The binder covers a patch of beta strands and adjoining loops on a phospholipase from Xanthomonas, whose sequence here may be just one domain. The binder is a nanobody, and it meets this surface with both its CDR loops and its framework. All structures and binding effects described here come from computation; none is measured in a laboratory.

Target sequence: MTLLTSAPAFATGDILTFGADHAPHSFIVYSGGDDDGIGGLVVYWPKIAARSLPAGSTKWDFNREANELRVTFTNPGRNDLPPSFTLEIVGKRGTLTYGKRVLSGTTTWMSGPLKGY

Starting nanobody: QVQLQESGGGLVQAGGSLRLSCAASGTILSLYVVGWYRQAPGKERELVAGIFLNGFTFYADSVKSRFTISRDNAKNTVYLQMNSLKPEDTAVYYCAAAGIRRPDEQYWGQGTQVTVSS

Predicted starting complex, target first:
Amino acid sequence: MTLLTSAPAFATGDILTFGADHAPHSFIVYSGGDDDGIGGLVVYWPKIAARSLPAGSTKWDFNREANELRVTFTNPGRNDLPPSFTLEIVGKRGTLTYGKRVLSGTTTWMSGPLKGY
Amino acid sequence: QVQLQESGGGLVQAGGSLRLSCAASGTILSLYVVGWYRQAPGKERELVAGIFLNGFTFYADSVKSRFTISRDNAKNTVYLQMNSLKPEDTAVYYCAAAGIRRPDEQYWGQGTQVTVSS
């Protein structure tokens, strides 16, 4: 449970990239500033055209104290989109999970690492 | 070596317009996600607009409908068209580029000052 504050500090938007170490999966994420959600997500998934995911199909959880970002995509039943996945990012590392697969990878934040280093 | 150089900043009256340019040398900008960030005195740096490798664009809520990011691949340049400028848009604006397959590959320009007077 996130502690509720009446006015969260400015949630600074940023661009981050994730690339799987040994697979072609990659993501570009615009971390939205105002609503604790994603402002944009472009997914590069094998055999699927690169695309933004539909509005409302993702949820994210930004634990600033633990320096973690989690993005969850729930596929609404479309074959032209990736399968449902979870992307978890801790600092410069991330983990992509979908079905029975778990892929590790590297992340870069344009404004620098999440706080708490 | 890769370098990003911003231009087009300056002093403008509220309601006015400016167009910022980010010209790159030493690389091809269309291979990167490119973002415009701004930082006002006493505030954290914030991302205001970006353009992805595939041409998709995104904007912070505070600048939607007023700012437009675009890319000219022939000139290896990304632009930020800023219309209906407000005093709260006053900041140093930075161009930044990030590679997707080399997550530690990122570049920043030196920044250009935008000052919007009431």

Residues are numbered sequentially along each chain, not by an antibody scheme. Each variant carries mutations in the nanobody and is compared with the reference, the best design so far.

Is the P103S variant worth pursuing for binding? No, it is predicted to bind far worse. In CDR3, Pro103 rests on target Thr106 and forms a backbone hydrogen bond to target Thr108. With serine, no reliable pose emerges. Proline's ring restricts the backbone and may hold the loop in shape against this strand.

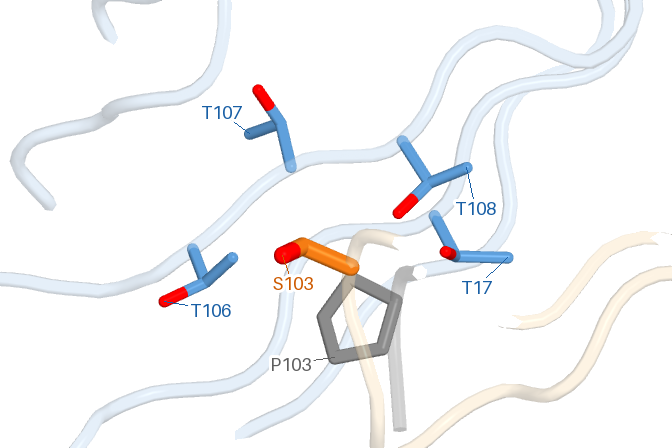
P103S, overlaid on the earlier pose near target Thr106 and Thr108, with the old side chain gray, the new one orange and target residues blue. Dashes in these pictures mark polar contacts in a single prediction; a bond that most other predictions lack is treated as absent in the text.

With F58H and R101W, does the binder become less sticky toward the target? Yes, much less in the prediction, which finds no convincing pose. Phe58 in CDR2 lies against target Ile15 and Tyr30, while Arg101 in CDR3 grazes target residues Ala23 to Ser26. Histidine brings polarity to a greasy contact and tryptophan adds rigid bulk, so either could be responsible.

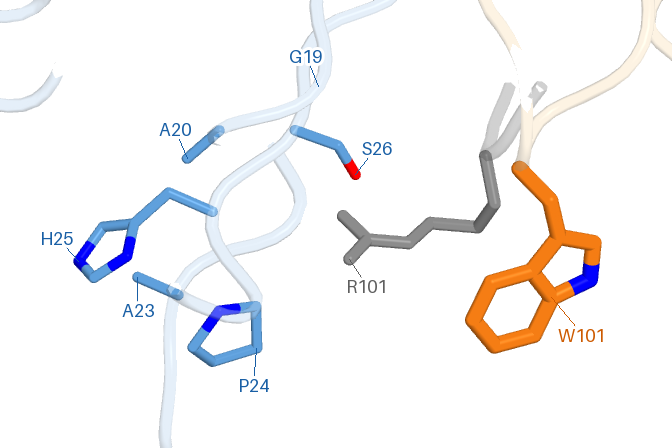
R101W, overlaid on the earlier pose beside target Ala23, Pro24, His25 and Ser26.

Does P103D render the binder less effective? Yes, its predicted binding is far weaker, and its placement becomes uncertain. Aspartate gives up the proline ring and puts a charge near the neutral target residues Thr106 and Thr108. Since uncharged serine also fares badly, the missing ring is the likelier cause.

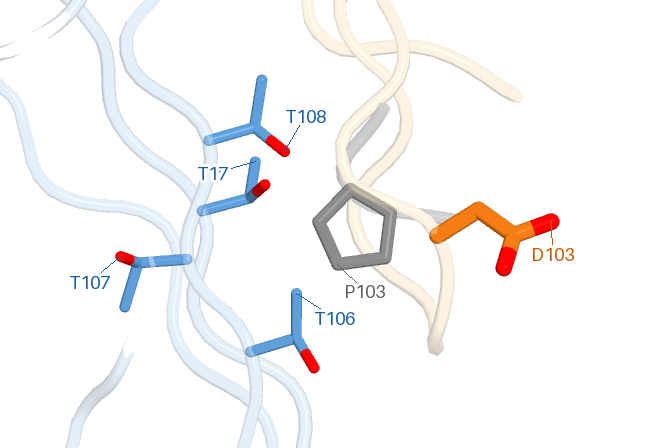
P103D, overlaid on the earlier pose near target Thr106 and Thr108.

Good or bad for binding: L53I, F58V and P103N? Very bad, by prediction, with no dependable pose. Leu53 in CDR2 only brushes target Ile28 and Tyr44, but the other two mutations remove the ring lying on target Ile15 and Tyr30 and the proline on target Thr106. Losing the proline might be enough, though the effects cannot be separated.

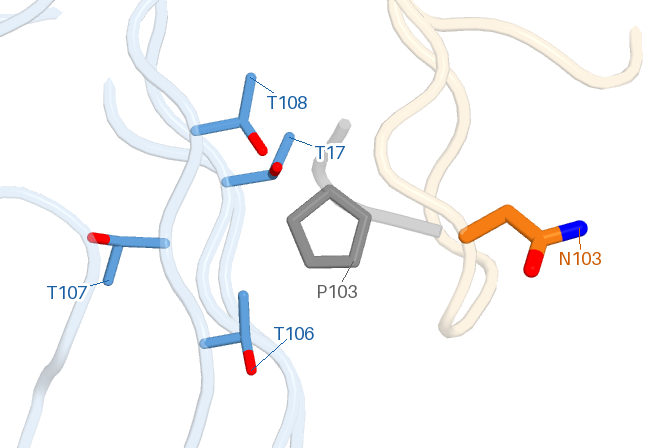
P103N, overlaid on the earlier pose near target Thr106 and Thr108.

Does the variant with F52V and Q106H bind less or more avidly than the reference? More avidly, the prediction says, and it becomes the reference. In CDR2, Val52 reaches target Ile28 and Val42 just as phenylalanine does, so a small hydrophobic group seems sufficient. In CDR3, His106 keeps glutamine's contact with target Met110 but loses the one with target Thr108 and the hydrogen bond to target Trp109's backbone. The contacts do not explain the gain.

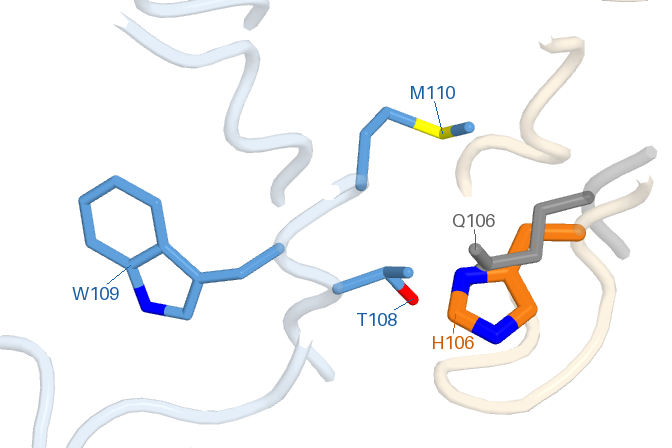
Q106H beside target Thr108, Trp109 and Met110.

I need a binder at least as good as the reference. Does the variant with L53S, N54S and I100V clear that bar? Yes, it surpasses it in predicted binding, and all three mutations carry forward. In CDR2, Leu53 and Asn54 hardly reach target Tyr44, whereas both serines hydrogen-bond to it and Ser54 also nestles against it. Small polar residues plausibly let the loop approach the tyrosine.

In CDR3, Val100 sits on target Thr17, where isoleucine meets target Ile28. Binder Arg101 gains contact with target Gly19 and a hydrogen bond to target His25's backbone, while binder Pro103 loses its bond to target Thr108. No single mutation can be credited.

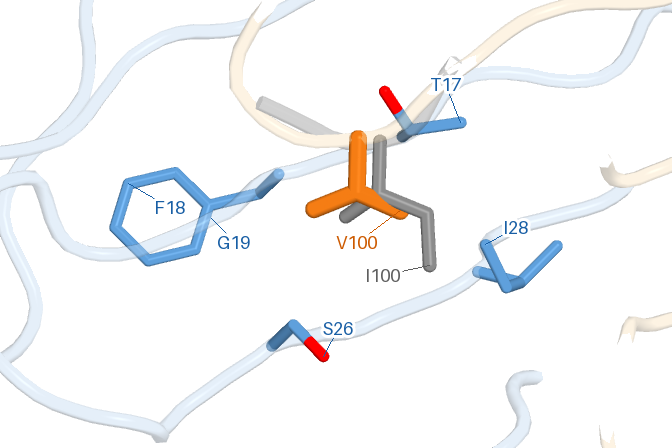
I100V among target Thr17, Gly19, Ser26 and Ile28.

Is the variant with G35Y and A96I worth pursuing? No, modelled binding is far worse and no clear pose is found. Gly35 in CDR1 lies just within reach of target Ile15 and Met110, and Ala96 in CDR3 presses on that methionine. Larger side chains probably crowd the space it occupies.

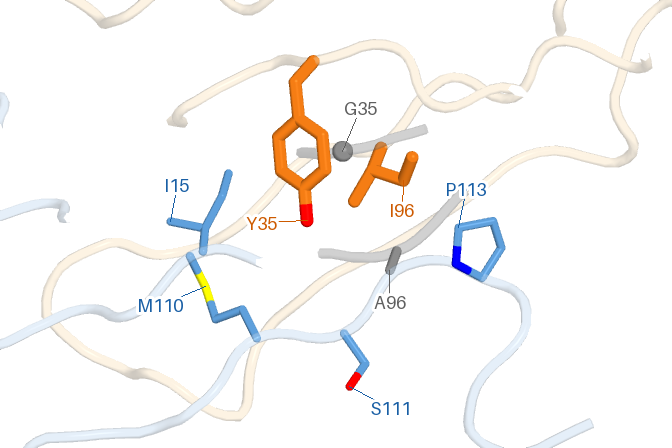
G35Y and A96I near target Ile15 and Met110.

Do A96Y and A97M make the binder less sticky? Yes, far less by prediction, again without a trustworthy pose. Ala96 contacts target Met110, and its CDR3 neighbour Ala97 only skims it. Both replacements could in principle pack against a methionine, but there may be no room for them.

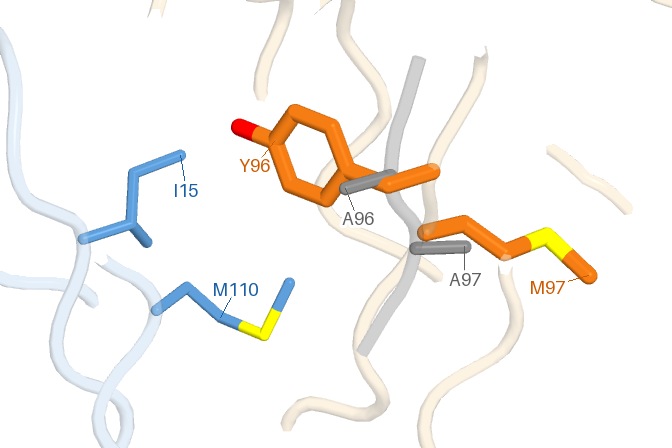
A96Y and A97M near target Ile15 and Met110.

Do S54N, F58I and V100I render the binder less effective? Yes, computed binding falls sharply. Asn54 gives up serine's hydrogen bonds and close fit with target Tyr44, and Ile58 keeps target Tyr30 but loses target Ile15. Ile100 moves from target Thr17 to target Ile28 and Tyr44. Elsewhere in CDR3, Pro103 gains contacts, but Gly99 and Arg101 lose hydrogen bonds to target Thr17 and Ala20. The damage may be shared between the two loops.

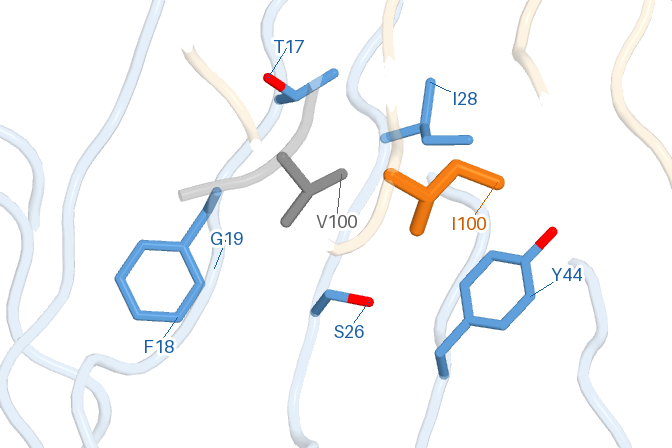
V100I among target Thr17, Ile28 and Tyr44.

Good or bad for binding: G35W, V52L and F58I? The prediction is very bad, and the pose is unresolved. Tryptophan adds great bulk where glycine fits beside target Ile15 and Met110. Leucine enlarges the side chain facing target Ile28 and Val42, and isoleucine removes the ring on target Ile15 and Tyr30. Crowding at position 35 is one plausible cause.

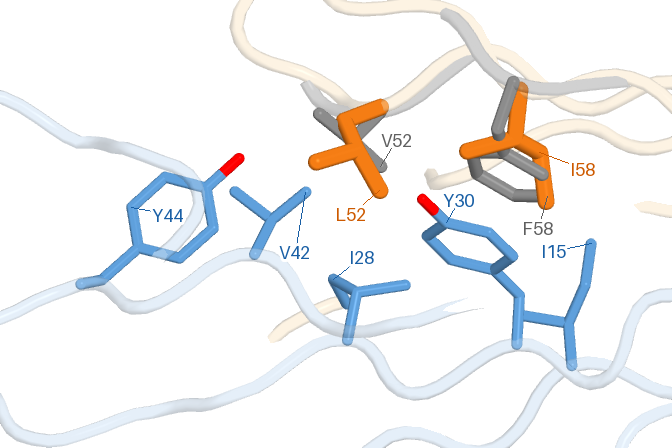
V52L and F58I, overlaid on the earlier pose near target Ile15, Ile28, Tyr30 and Val42.

Does the variant with A96V, V100L and R101L bind less or more avidly? Much less avidly in the model, which cannot place it with confidence. The first two mutations enlarge side chains facing target Met110 and Thr17. In the reference, Arg101 hydrogen-bonds to the backbone of target Ala20, Ala23, Pro24 and His25. Arginine's several donors suit such a loop, and leucine's side chain has none.

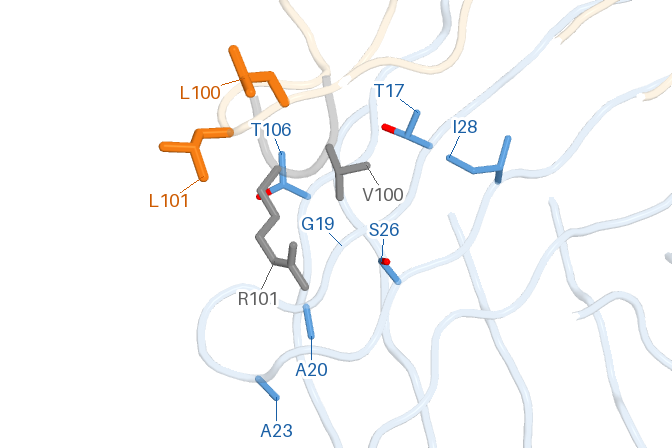
R101L and V100L, overlaid on the earlier pose near target Thr17, Gly19, Ala20 and Ala23.

Does the F58L variant at least match the reference? No, its predicted binding falls far short. Leu58 still touches target Tyr30 but no longer target Ile15, and binder Gly99 loses its backbone hydrogen bond to target Thr17. This lone mutation suggests that being hydrophobic is not enough here, and that phenylalanine's broad, flat ring matters.

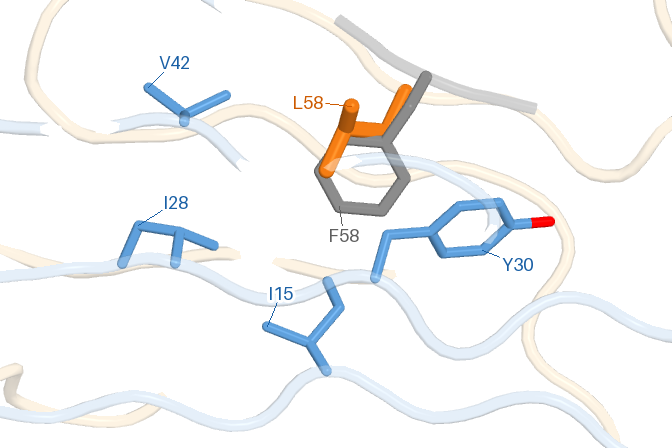
F58L near target Ile15 and Tyr30.

Is the F56W variant worth pursuing? No, it is expected to bind far worse. Phe56 in CDR2 covers target Val42, Ala50 and Arg51, while tryptophan keeps Val42 and trades the other two for target Ser52. Binder Leu47 and Val100 gain contacts, but binder Ser54 loses its whole hold on target Tyr44. The larger ring may shift how CDR2 sits.

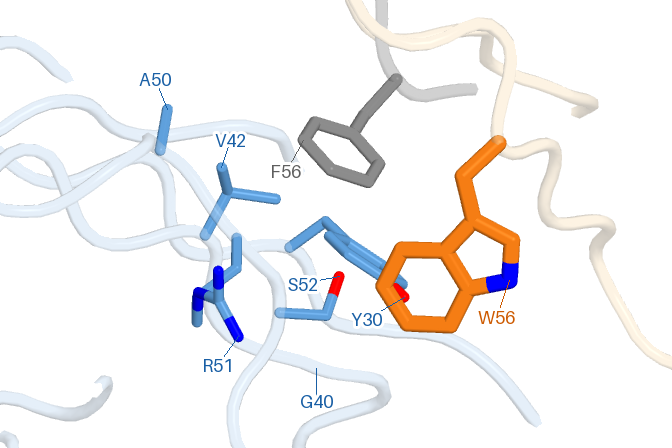
F56W near target Val42, Ala50, Arg51 and Ser52.

With R102Q, does the binder become less sticky? Yes, less sticky by prediction. Arg102 in CDR3 bonds to target Thr108 through its backbone, whereas Gln102 makes no lasting contact. Binder Ser54 also lets go of target Tyr44. Glutamine has the same backbone atoms, so the effect is probably indirect, through loop shape or charge.

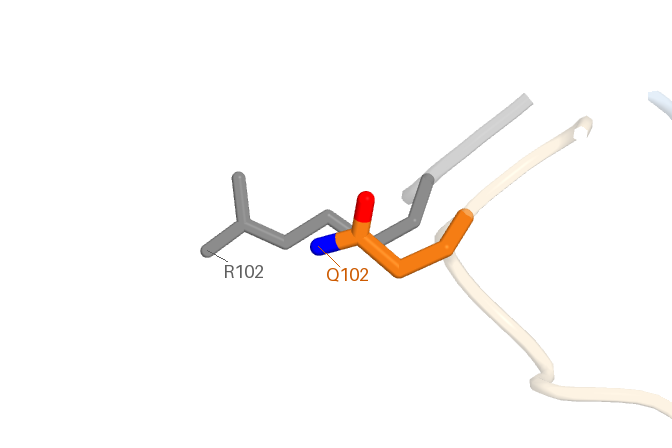
R102Q, with no target residue close enough to be drawn.

Do G99D and P103V render the binder less effective? Yes, modelled binding is weaker. In CDR3, Asp99 loses glycine's backbone hydrogen bond to target Thr17. Val103 keeps proline's contact with target Thr106 and adds a backbone bond to target Thr108. Binder Leu47 and Val100 gain contacts, but binder Ser54 again parts from target Tyr44, which may outweigh them.

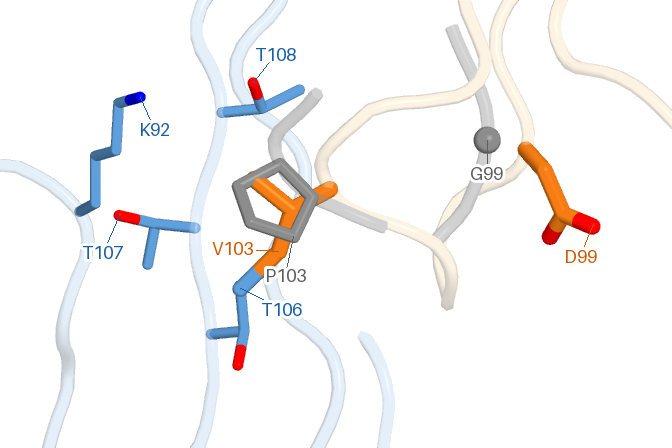
P103V and G99D, with target Lys92, Thr106, Thr107 and Thr108.

Good or bad for binding: F58I, A96G and R102K? Very bad, according to the prediction. Ile58 retains target Ile15 and Tyr30, and Lys102 retains the backbone bond to target Thr108. Gly96, lacking alanine's methyl group, scarcely reaches target Met110. So small a change in contacts does not explain so large a drop, although every variant that replaces Phe58 fares badly.

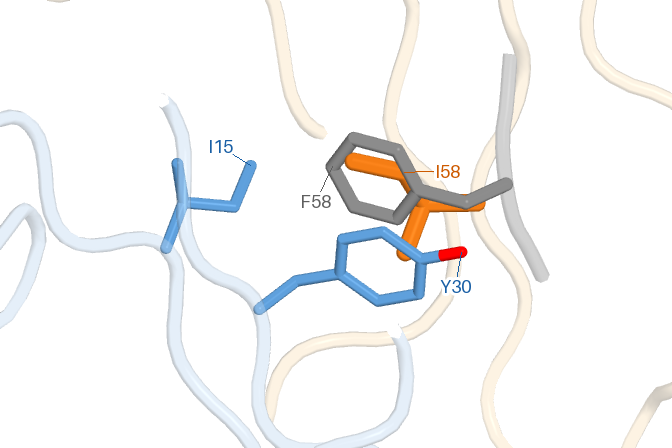
F58I beside target Ile15 and Tyr30.

Does the variant with F56Y, A98S and P103T bind less or more avidly? Far less avidly, as computed. Tyr56 hydrogen-bonds to target Tyr30 but leaves target Ala50 and Arg51 for target Ser52. In CDR3, Ser98 keeps alanine's contact with target Met110, and Thr103 hydrogen-bonds to target Thr106 and Thr108 while reaching target Thr17 and Phe18. Binder Ser54, however, loses target Tyr44. The new bonds seem not to repay that loss or the missing proline.

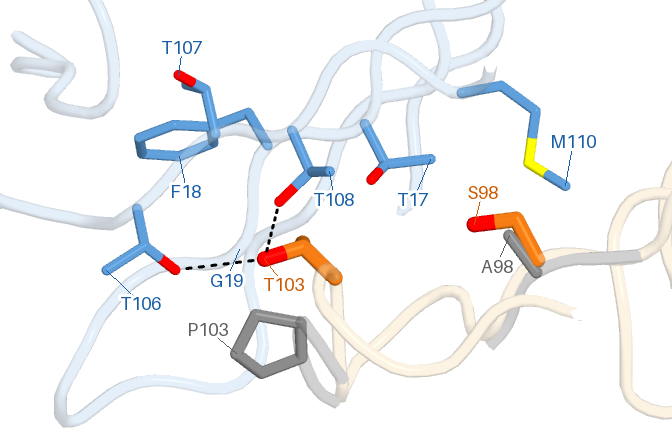
P103T and A98S near target Thr106, Thr108 and Met110, with the old binder overlaid on the new pose.

Is the variant with F56H and V100L at least as good as the reference? No, it falls short in predicted binding. His56 keeps target Val42 and hydrogen-bonds to target Ser52, but abandons target Ala50 and Arg51. Leu100 extends beyond target Thr17 to target Ile28 and Tyr44. Meanwhile binder Val52, Ser53 and Arg101 lose contacts with target Val42, Tyr44 and His25, respectively. Either mutation may unsettle its neighbours.

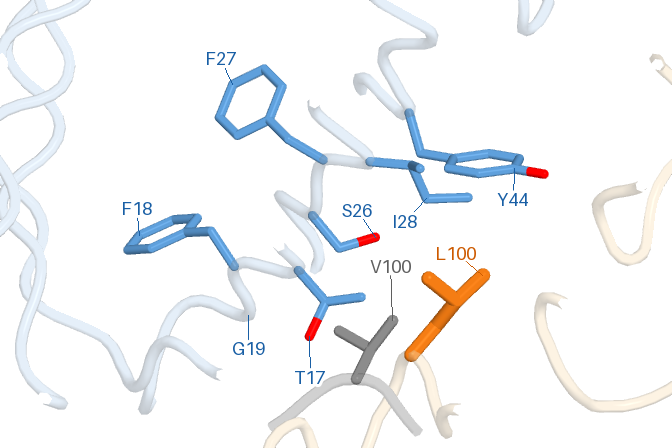
V100L among target Thr17, Ile28 and Tyr44.

Is the G99R variant worth pursuing? Yes, it is predicted to bind better and becomes the reference. Arg99 only grazes target Thr17, losing glycine's backbone hydrogen bond, while binder His106 gains a bond to target Met110's backbone. Two hydrogen bonds from the CDR2 serines to target Tyr44 disappear, though Ser54 keeps another and stays packed there. These contacts do not account for the gain, which may come from loop shape or charge.

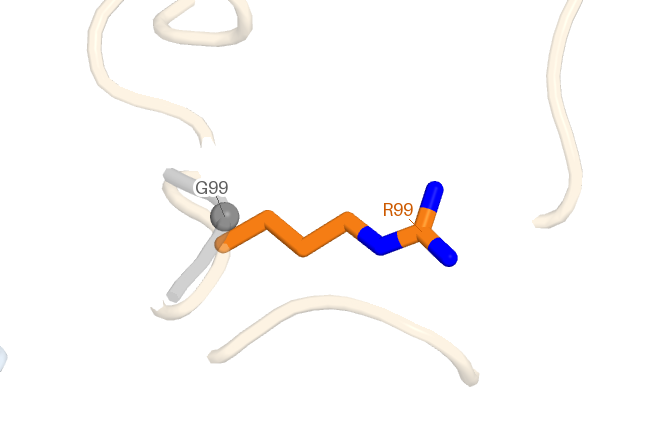
G99R, with no target residue close enough to be drawn.

The best design overall carries F52V, L53S, N54S, G99R, I100V and Q106H. It is predicted to bind far better than the starting nanobody, with a confidently modelled interface.

Final sequence: QVQLQESGGGLVQAGGSLRLSCAASGTILSLYVVGWYRQAPGKERELVAGIVSSGFTFYADSVKSRFTISRDNAKNTVYLQMNSLKPEDTAVYYCAAARVRRPDEHYWGQGTQVTVSS

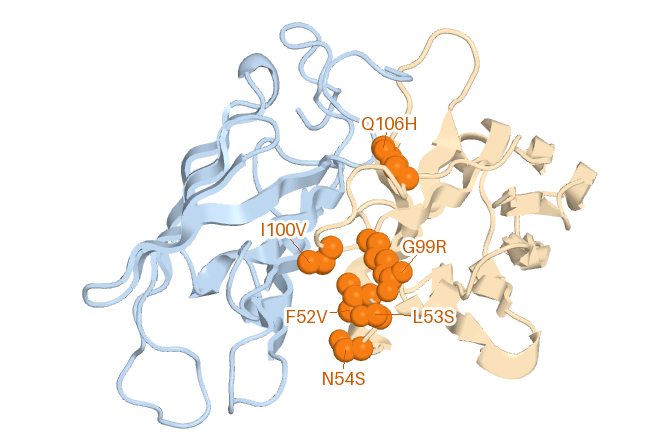
The final complex, with the target pale blue, the binder pale orange and the side chains that differ from the start as orange spheres.

What does this target want from a binder? The predictions favor hydrophobic cover for its strands: binder Phe58 on target Ile15 and Tyr30, Phe56 on target Val42 and Ala50 to Ser52, and Val33 and Val52 on target Ile28. Around target Met110 they favor small residues, binder Gly35, Ala96 and Ala98, with His106 and Trp108 alongside. Framework Tyr37 and Leu47, never varied, hold the target's stretch from Thr12 to Ile15.

The favored polar contacts are a small hydroxyl-bearing residue, binder Ser54, at target Tyr44, and binder Arg101 at the target backbone from Ala20 to His25. In CDR3 the predictions also prefer Arg99, a compact Val100 on target Thr17, Arg102, and Pro103 on target Thr106.

They argue against replacing Phe58 or Pro103, enlarging Phe56, adding bulk near target Met110, and gaining contacts at the cost of Ser54's hold on target Tyr44. The evidence is firmest at binder positions 56, 58, 99, 102 and 103, where mutations are tested alone.